The starting design is a 115-residue nanobody that sits against a peptidyl-prolyl cis-trans isomerase from Chloroflexota, using all three CDR loops and part of its framework. All structures and binding effects described here are computed predictions, not laboratory measurements.

Target: MHACLSQLKTTPTPTAGSANPPALTGTPVNLSGGLQYYDVRVGCGPAAQSGSNVSLEYTSWLKRRGKKFDSSYDRQGQPLTFQLGQGKVIPGFDQGLDGMKQGGERIIIIPPALGYGAQANGPIPANSVLIFDVVMGSIS

Starting design: QVQLVESGGGLVQAGGSLRLSCAASGFTFSNASVYWYRQAPGKEREWVAAIIRLVNKNEYADSVKGRFTISRDNAKNTVYLQMNSLKPEDTAVYYCYVIYTGDYWGQGTQVTVSA

Predicted starting complex, target first:
Amino acid sequence: MHACLSQLKTTPTPTAGSANPPALTGTPVNLSGGLQYYDVRVGCGPAAQSGSNVSLEYTSWLKRRGKKFDSSYDRQGQPLTFQLGQGKVIPGFDQGLDGMKQGGERIIIIPPALGYGAQANGPIPANSVLIFDVVMGSIS
Amino acid sequence: QVQLVESGGGLVQAGGSLRLSCAASGFTFSNASVYWYRQAPGKEREWVAAIIRLVNKNEYADSVKGRFTISRDNAKNTVYLQMNSLKPEDTAVYYCYVIYTGDYWGQGTQVTVSA
């Protein structure tokens, strides 16, 4: 366990706070409802599951045109914390984080039905597909 | 065209309070992430507070937790920063900021806290 964490601590995230989304390489994991994810790096230790308290960094973009709309890195890297699987976030984020491990990095592609839906929602146009790049910190 | 206009800055004694406003045109704050930043003379711009859309929570930099409160009035399309128990180190130009179809910053409003 400790050896795995040592390997993870030296890897910066190229898209940390970036205006541009990451290049999507490899084959995604396909989940229900059109949700997809790519593990850039698999973490170690216990996996996050419904009920876990997670602490993570993220950046989000609209897939169309690659426009960033939020990032924890723009808050001086203060982690986002919440209880997973409790509807505290959009469903695709809740579902896409399930099984992530500490120190892992995952790109989650969220269809509108699991995101902000068919109606425009503030800065998010109607029927937006979202890209999240997530770096998992602590899980408890 | 998105425009953000901050107001409510001024000179206040230490321990005092100010309420900053950020009014938007060409953009609706409802359901948006909105940020306050500040920049003191000779320092880099630093994040102060945010309304985070993803979790519907307000978050604050450690230096202002318990003293500052961010809020939104959708009817007025305005975001506020209530600043209580002000200290001289809070002296800075305060900016509101949104990420929408681009990065949009207000002009800033000066807050000066005297001893």

Numbering runs sequentially along each chain and follows no antibody scheme. In the binder's CDR1, N31 and A32 rest on target N121 and P123, while S33 and Y35 hydrogen-bond to target D70. CDR2 sets L54 among target Y58, L80, V89, F93 and F132, with further contacts from binder I52, R53, V55 and K57. In CDR3, I99 lies against target K68 and F69, and Y100 against P123. Framework residues Y37 and W47 meet the target between D74 and Q78. Each variant is made from, and compared with, the best design so far, called the working design.

With the N31Y swap in CDR1, the binder is predicted to hold the target more loosely. The asparagine rests against target N121, whereas the tyrosine cannot be placed reliably. An aromatic ring may be too bulky beside this target loop.

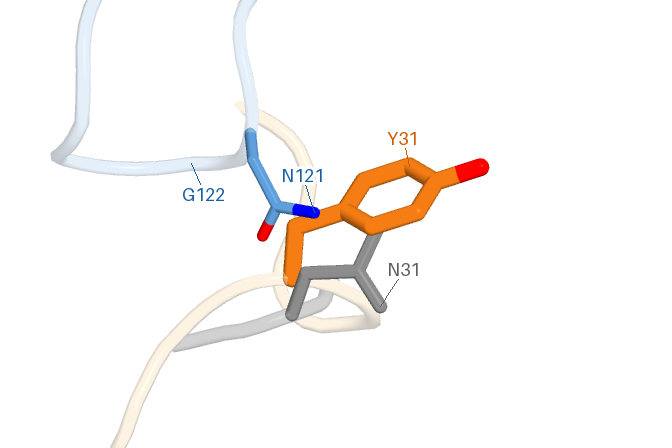
N31Y, with the old side chain in gray, the new one in orange, and target N121 and G122 in blue. Throughout, dashed lines are the polar contacts of just the one model drawn; a bond that most other predictions lack is treated as absent in the text.

The thing to know about Y100V, in CDR3, is that it leaves predicted binding about the same. Both side chains lie against target P123, which suggests that a small hydrophobic group can stand in for the tyrosine ring. The working design keeps Y100.

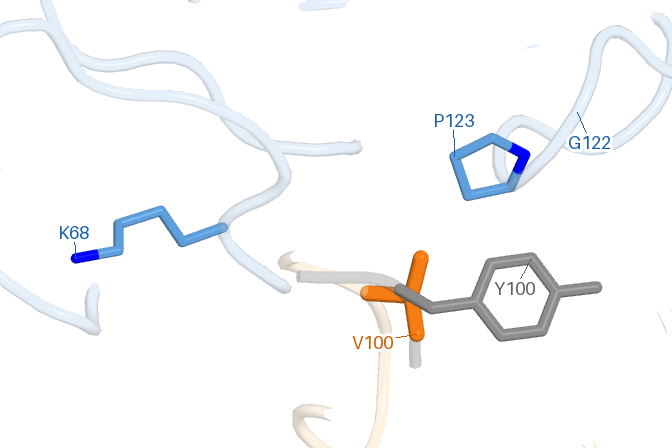
Y100V beside target K68, G122 and P123.

For L54F, in CDR2, the modelled interface is far poorer than that of the working design. Leucine nestles among target Y58, L80, V89, F93 and F132, but phenylalanine finds no dependable position. Since both are hydrophobic, the likely problem is fitting a larger, rigid ring into this pocket.

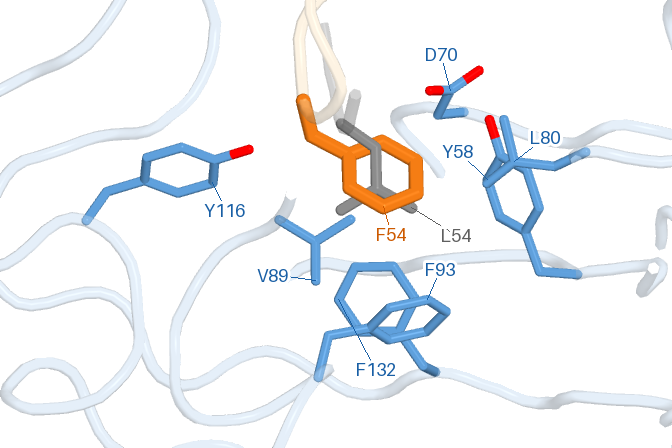
L54F with target Y58, L80, V89, F93 and F132.

Once Y100W is introduced, the binder is expected to bind more tightly. Tryptophan keeps the tyrosine's contact with target P123; in addition, binder F27 now reaches that proline and binder Y35 rests against target D74. Aromatic faces pair well with proline rings, and the broader indole may help seat the neighbouring loop. This variant becomes the working design.

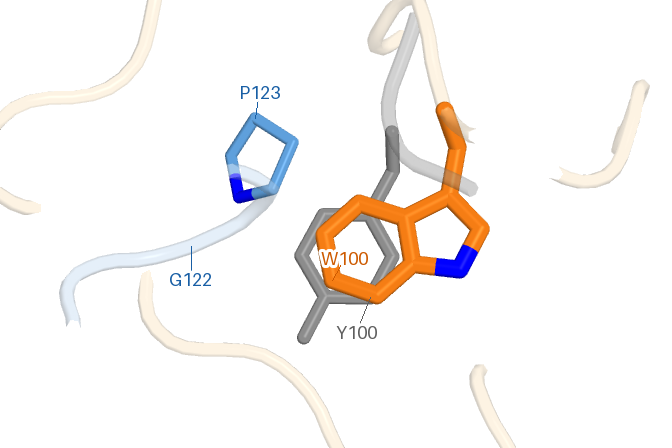
Y100W beside target G122 and P123.

The computed effect of L54H is to weaken the interaction greatly. In the working design, leucine touches target I90 as well as Y58, L80, V89, F93 and F132. Histidine has no trustworthy placement, plausibly because its polar ring must give up water to enter a largely nonpolar site.

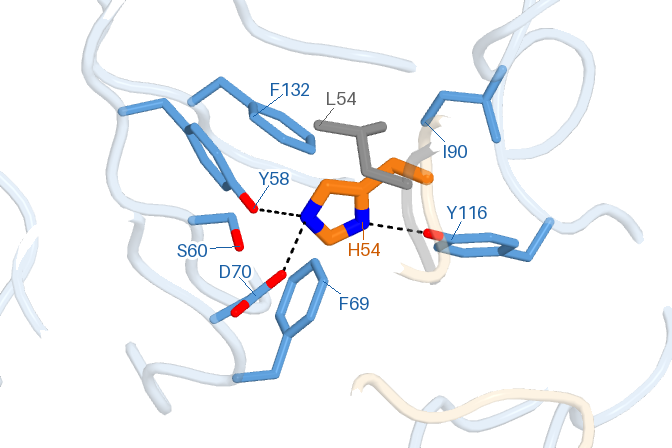
L54H with target Y58, F69, D70, I90, Y116 and F132.

For V55W, also in CDR2, the predicted interface falls far below that of the working design. Valine lies against target L80 and F82, beside the leucine pocket, while the tryptophan's position remains uncertain. A site that suits a compact branched side chain probably lacks room for an indole.

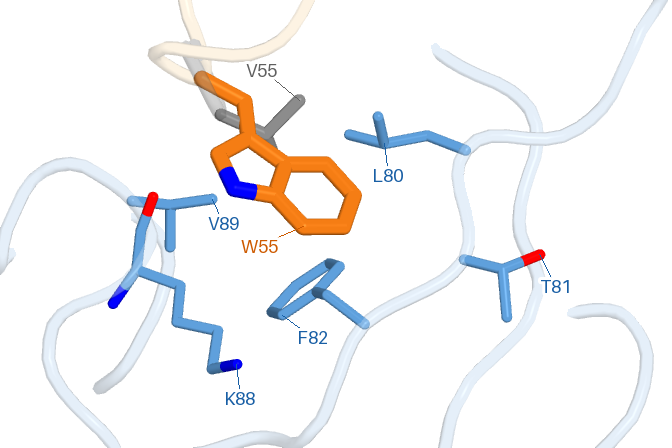
V55W near target L80, T81, F82, K88 and V89.

With N31G in place, the binder is predicted to grip the target more tightly. The asparagine both touches and hydrogen-bonds to target N121 in the working design, whereas glycine only grazes N121, G122 and P123. Contacts alone do not explain the gain, though removing the side chain may ease crowding or let CDR1 bend more comfortably. G31 is carried forward alongside W100.

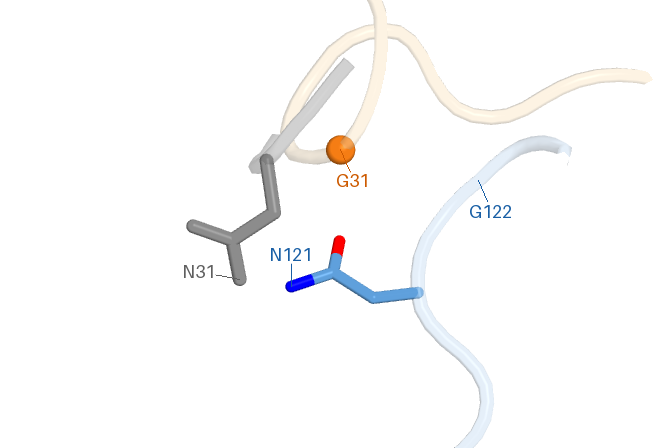
N31G beside target N121 and G122.

The thing to know about I99R, in CDR3, is that it weakens the modelled interaction. Isoleucine contacts target K68, F69, D70 and D74. Arginine still touches K68 and F69 and forms a salt bridge with D74, but brings its positive charge close to that of K68. Binder F27 also leaves target P123, and binder Y35 loses hydrogen bonds to target R75 and the S71 backbone. Repulsion and these losses appear to outweigh the new ion pair.

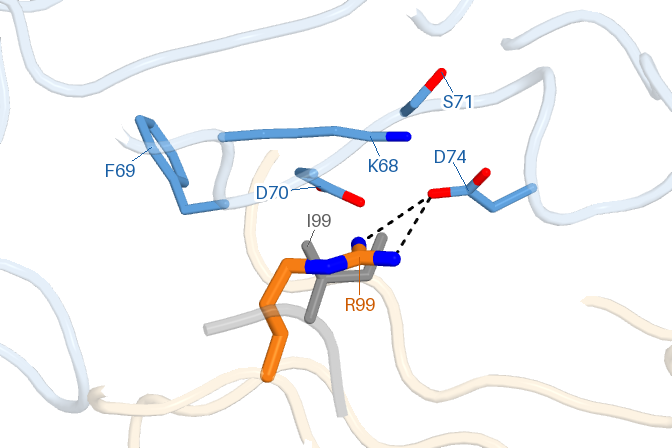
I99R with target K68, F69, D70, S71 and D74.

For T101E, further along CDR3, the computed interface is poorer than the working design's. Threonine has no persistent target contact, and glutamate merely brushes target K67 without forming a salt bridge. Meanwhile, binder Y35 loses its hydrogen bond to target R75, and binder I99 its contact with target D70. The added charge seems to unsettle nearby contacts for little return.

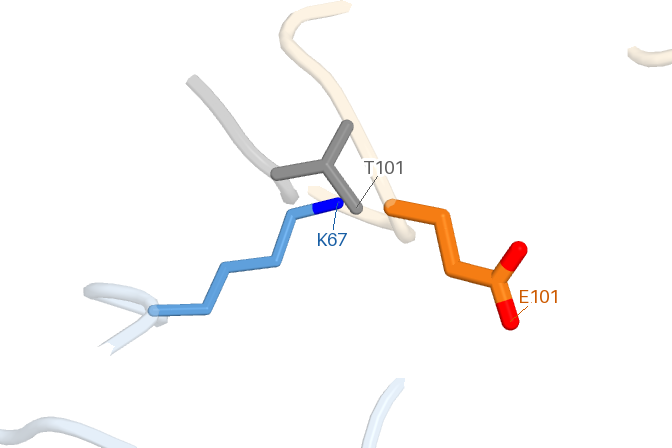
T101E beside target K67.

Once K57G is made in CDR2, the binder is expected to bind about as before. Lysine hydrogen-bonds to the backbone of target T81, while glycine makes no lasting contact. That bond probably contributes little, as is common when a flexible side chain could bond to water instead. The working design retains K57.

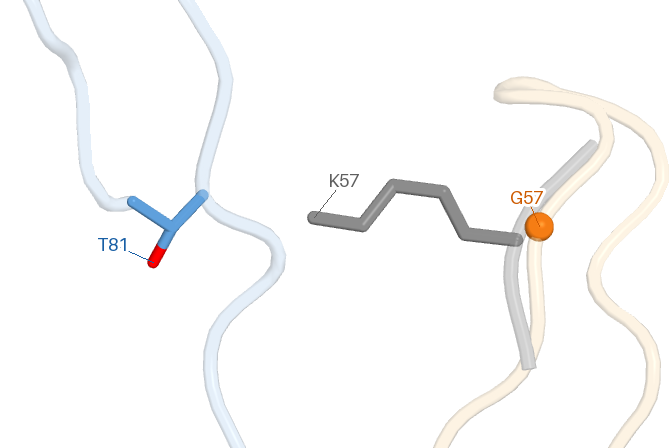
K57G beside target T81.

The predicted effect of I52T, in CDR2, is a weaker interaction. Isoleucine rests on target R75 and L80, whereas the smaller, polar threonine scarcely reaches D70 and R75. Binder L54 gains a hydrogen bond to the target backbone at I90, and binder N56 does so at G87 and K88. However, binder F27 and A32 leave target P123, and binder S33 loses its bond to target D70. The binder may be shifting toward its CDR2 contacts at the expense of CDR1.

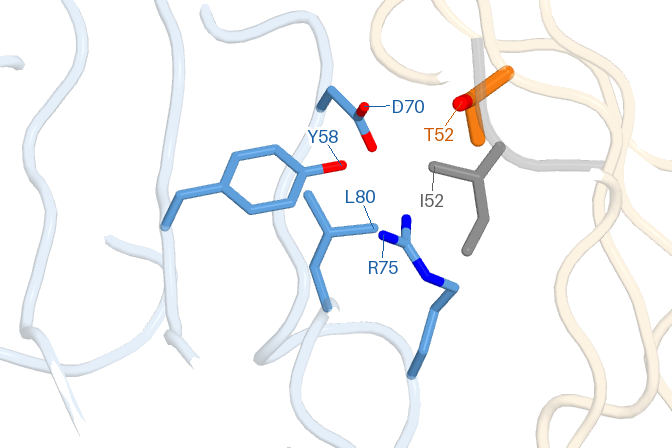
I52T with target Y58, D70, R75 and L80.

For G31R, the modelled interface is far worse than that of the working design. Glycine skims the target loop from N121 to P123, and arginine, for all its length, only grazes A120 and P123. Binder F27 also loses its contact with P123. The long side chain may disturb the seating of CDR1 without finding a partner of its own.

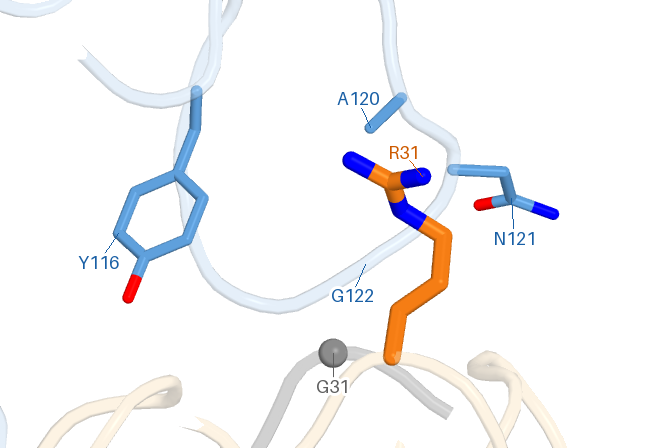
G31R near target Y116, A120, N121 and G122.

With L54Y, the binder is predicted to hold the target far more loosely. Leucine's contacts across the hydrophobic pocket give way to no reliable arrangement for tyrosine. Phenylalanine, histidine and tyrosine differ in polarity yet fare alike, which points to a pocket that suits a branched aliphatic shape better than a flat ring.

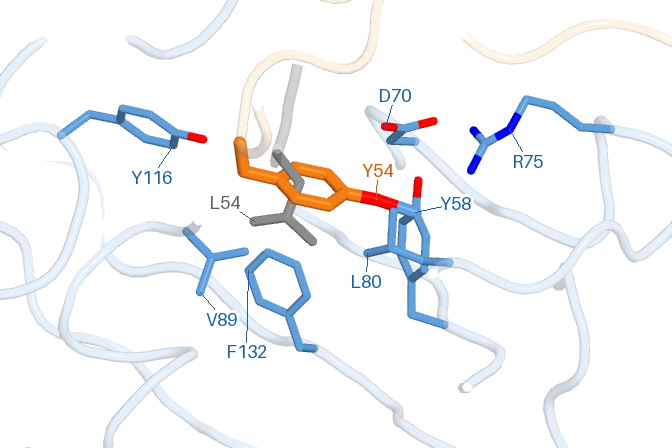
L54Y with target Y58, D70, L80, V89, Y116 and F132.

The thing to know about G31S is that it weakens predicted binding. Serine touches and hydrogen-bonds to target N121, much as asparagine does, where glycine hardly meets the loop. Glycine is thus favored over every other residue tried here, perhaps because backbone freedom or clearance is worth more than that bond.

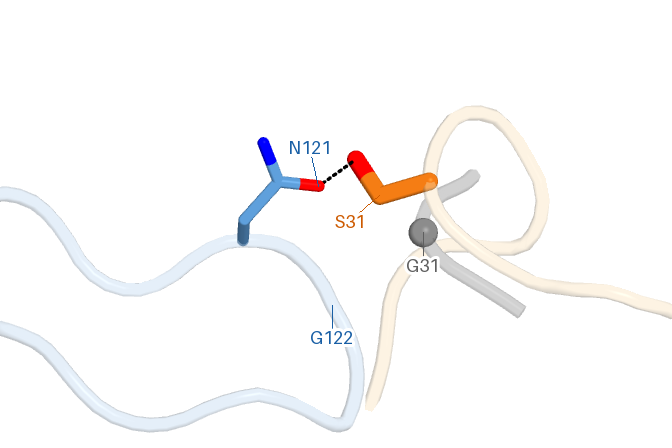
G31S beside target N121 and G122.

For Y35F, in CDR1, the computed interface is much poorer than the working design's. The ring still lies against target D74 and R75, but the tyrosine's hydrogen bonds to D70, R75 and the S71 backbone are gone, and binder F27 leaves target P123. Since the swap removes only a hydroxyl, that group appears to anchor the binder on this polar patch.

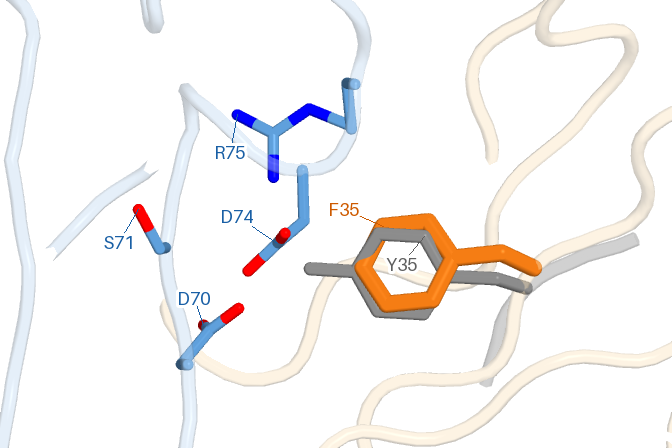
Y35F with target D70, S71, D74 and R75.

Once Y35E is introduced, the binder is expected to bind more loosely. In place of the tyrosine's hydrogen-bond network, glutamate lies along target R75 and forms a salt bridge with it, but sits close to the negative D70. Binder I99 also loses contact with target D74. The ion pair may explain why the setback is smaller than with phenylalanine, while a neutral hydroxyl can serve both charged partners.

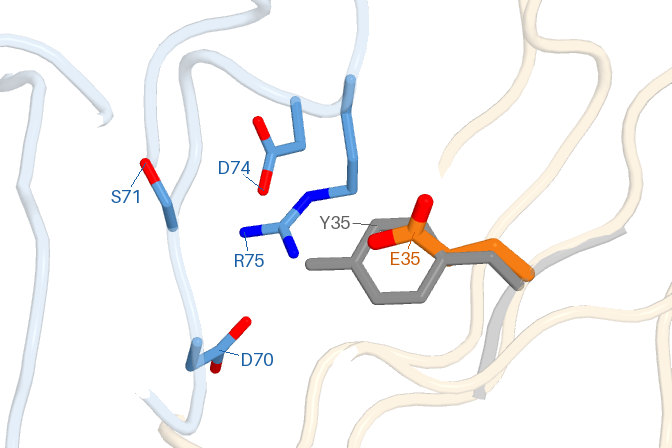
Y35E with target D70, S71, D74 and R75.

The predicted effect of R53Q, in CDR2, is a stronger interaction. In the working design arginine simply leans on target Y116, whereas glutamine hydrogen-bonds to it. The shorter, neutral amide probably has a better reach and orientation for this tyrosine, and the swap is kept.

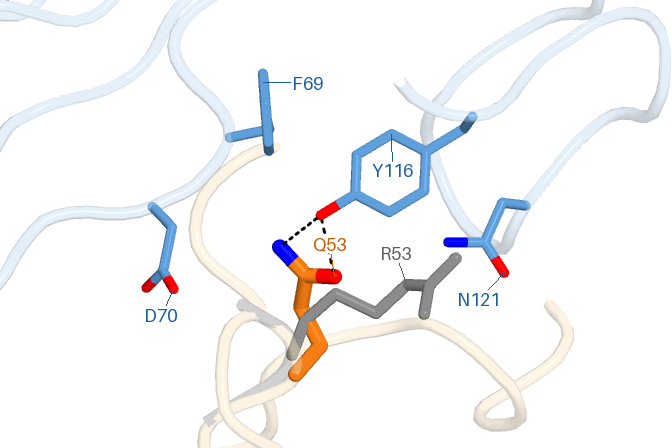
R53Q near target F69, D70, Y116 and N121.

The best design overall is N31G/R53Q/Y100W. It is predicted to bind far better than the starting design, and its interface is modelled with confidence.

Final design: QVQLVESGGGLVQAGGSLRLSCAASGFTFSGASVYWYRQAPGKEREWVAAIIQLVNKNEYADSVKGRFTISRDNAKNTVYLQMNSLKPEDTAVYYCYVIWTGDYWGQGTQVTVSA

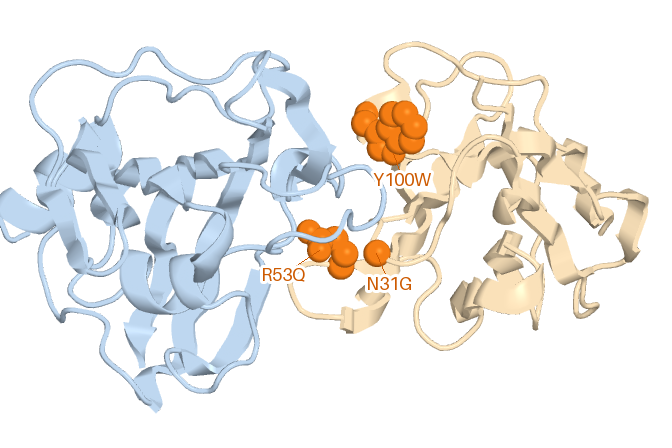
The final complex, with the target in pale blue, the binder in pale orange and the N31G/R53Q/Y100W changes as orange spheres.

Against this target, the predictions favor a binder with a closely fitted hydrophobic anchor and a polar one. The first is binder L54 in the pocket of target Y58, L80, V89, F93 and F132, flanked by a compact V55 and a nonpolar I52. The second is binder Y35, whose hydroxyl links target D70, R75 and the S71 backbone. Around these, the favored binder has isoleucine at 99 against target K68 and F69, tryptophan at 100 against K67 and P123, glutamine at 53 bonding to Y116, and glycine at 31 beside the N121 loop. Binder K57 appears dispensable.

The predictions disfavor rings at binder position 54, a bulky indole at 55, a smaller polar residue at 52, every side chain tried at 31, and loss of the hydroxyl at 35. They also disfavor the charges tried at 35, 99 and 101. Acidic and basic residues lie close together on this face of the target, so a new salt bridge can bring repulsion with it, and each added contact has to be weighed against those it disturbs.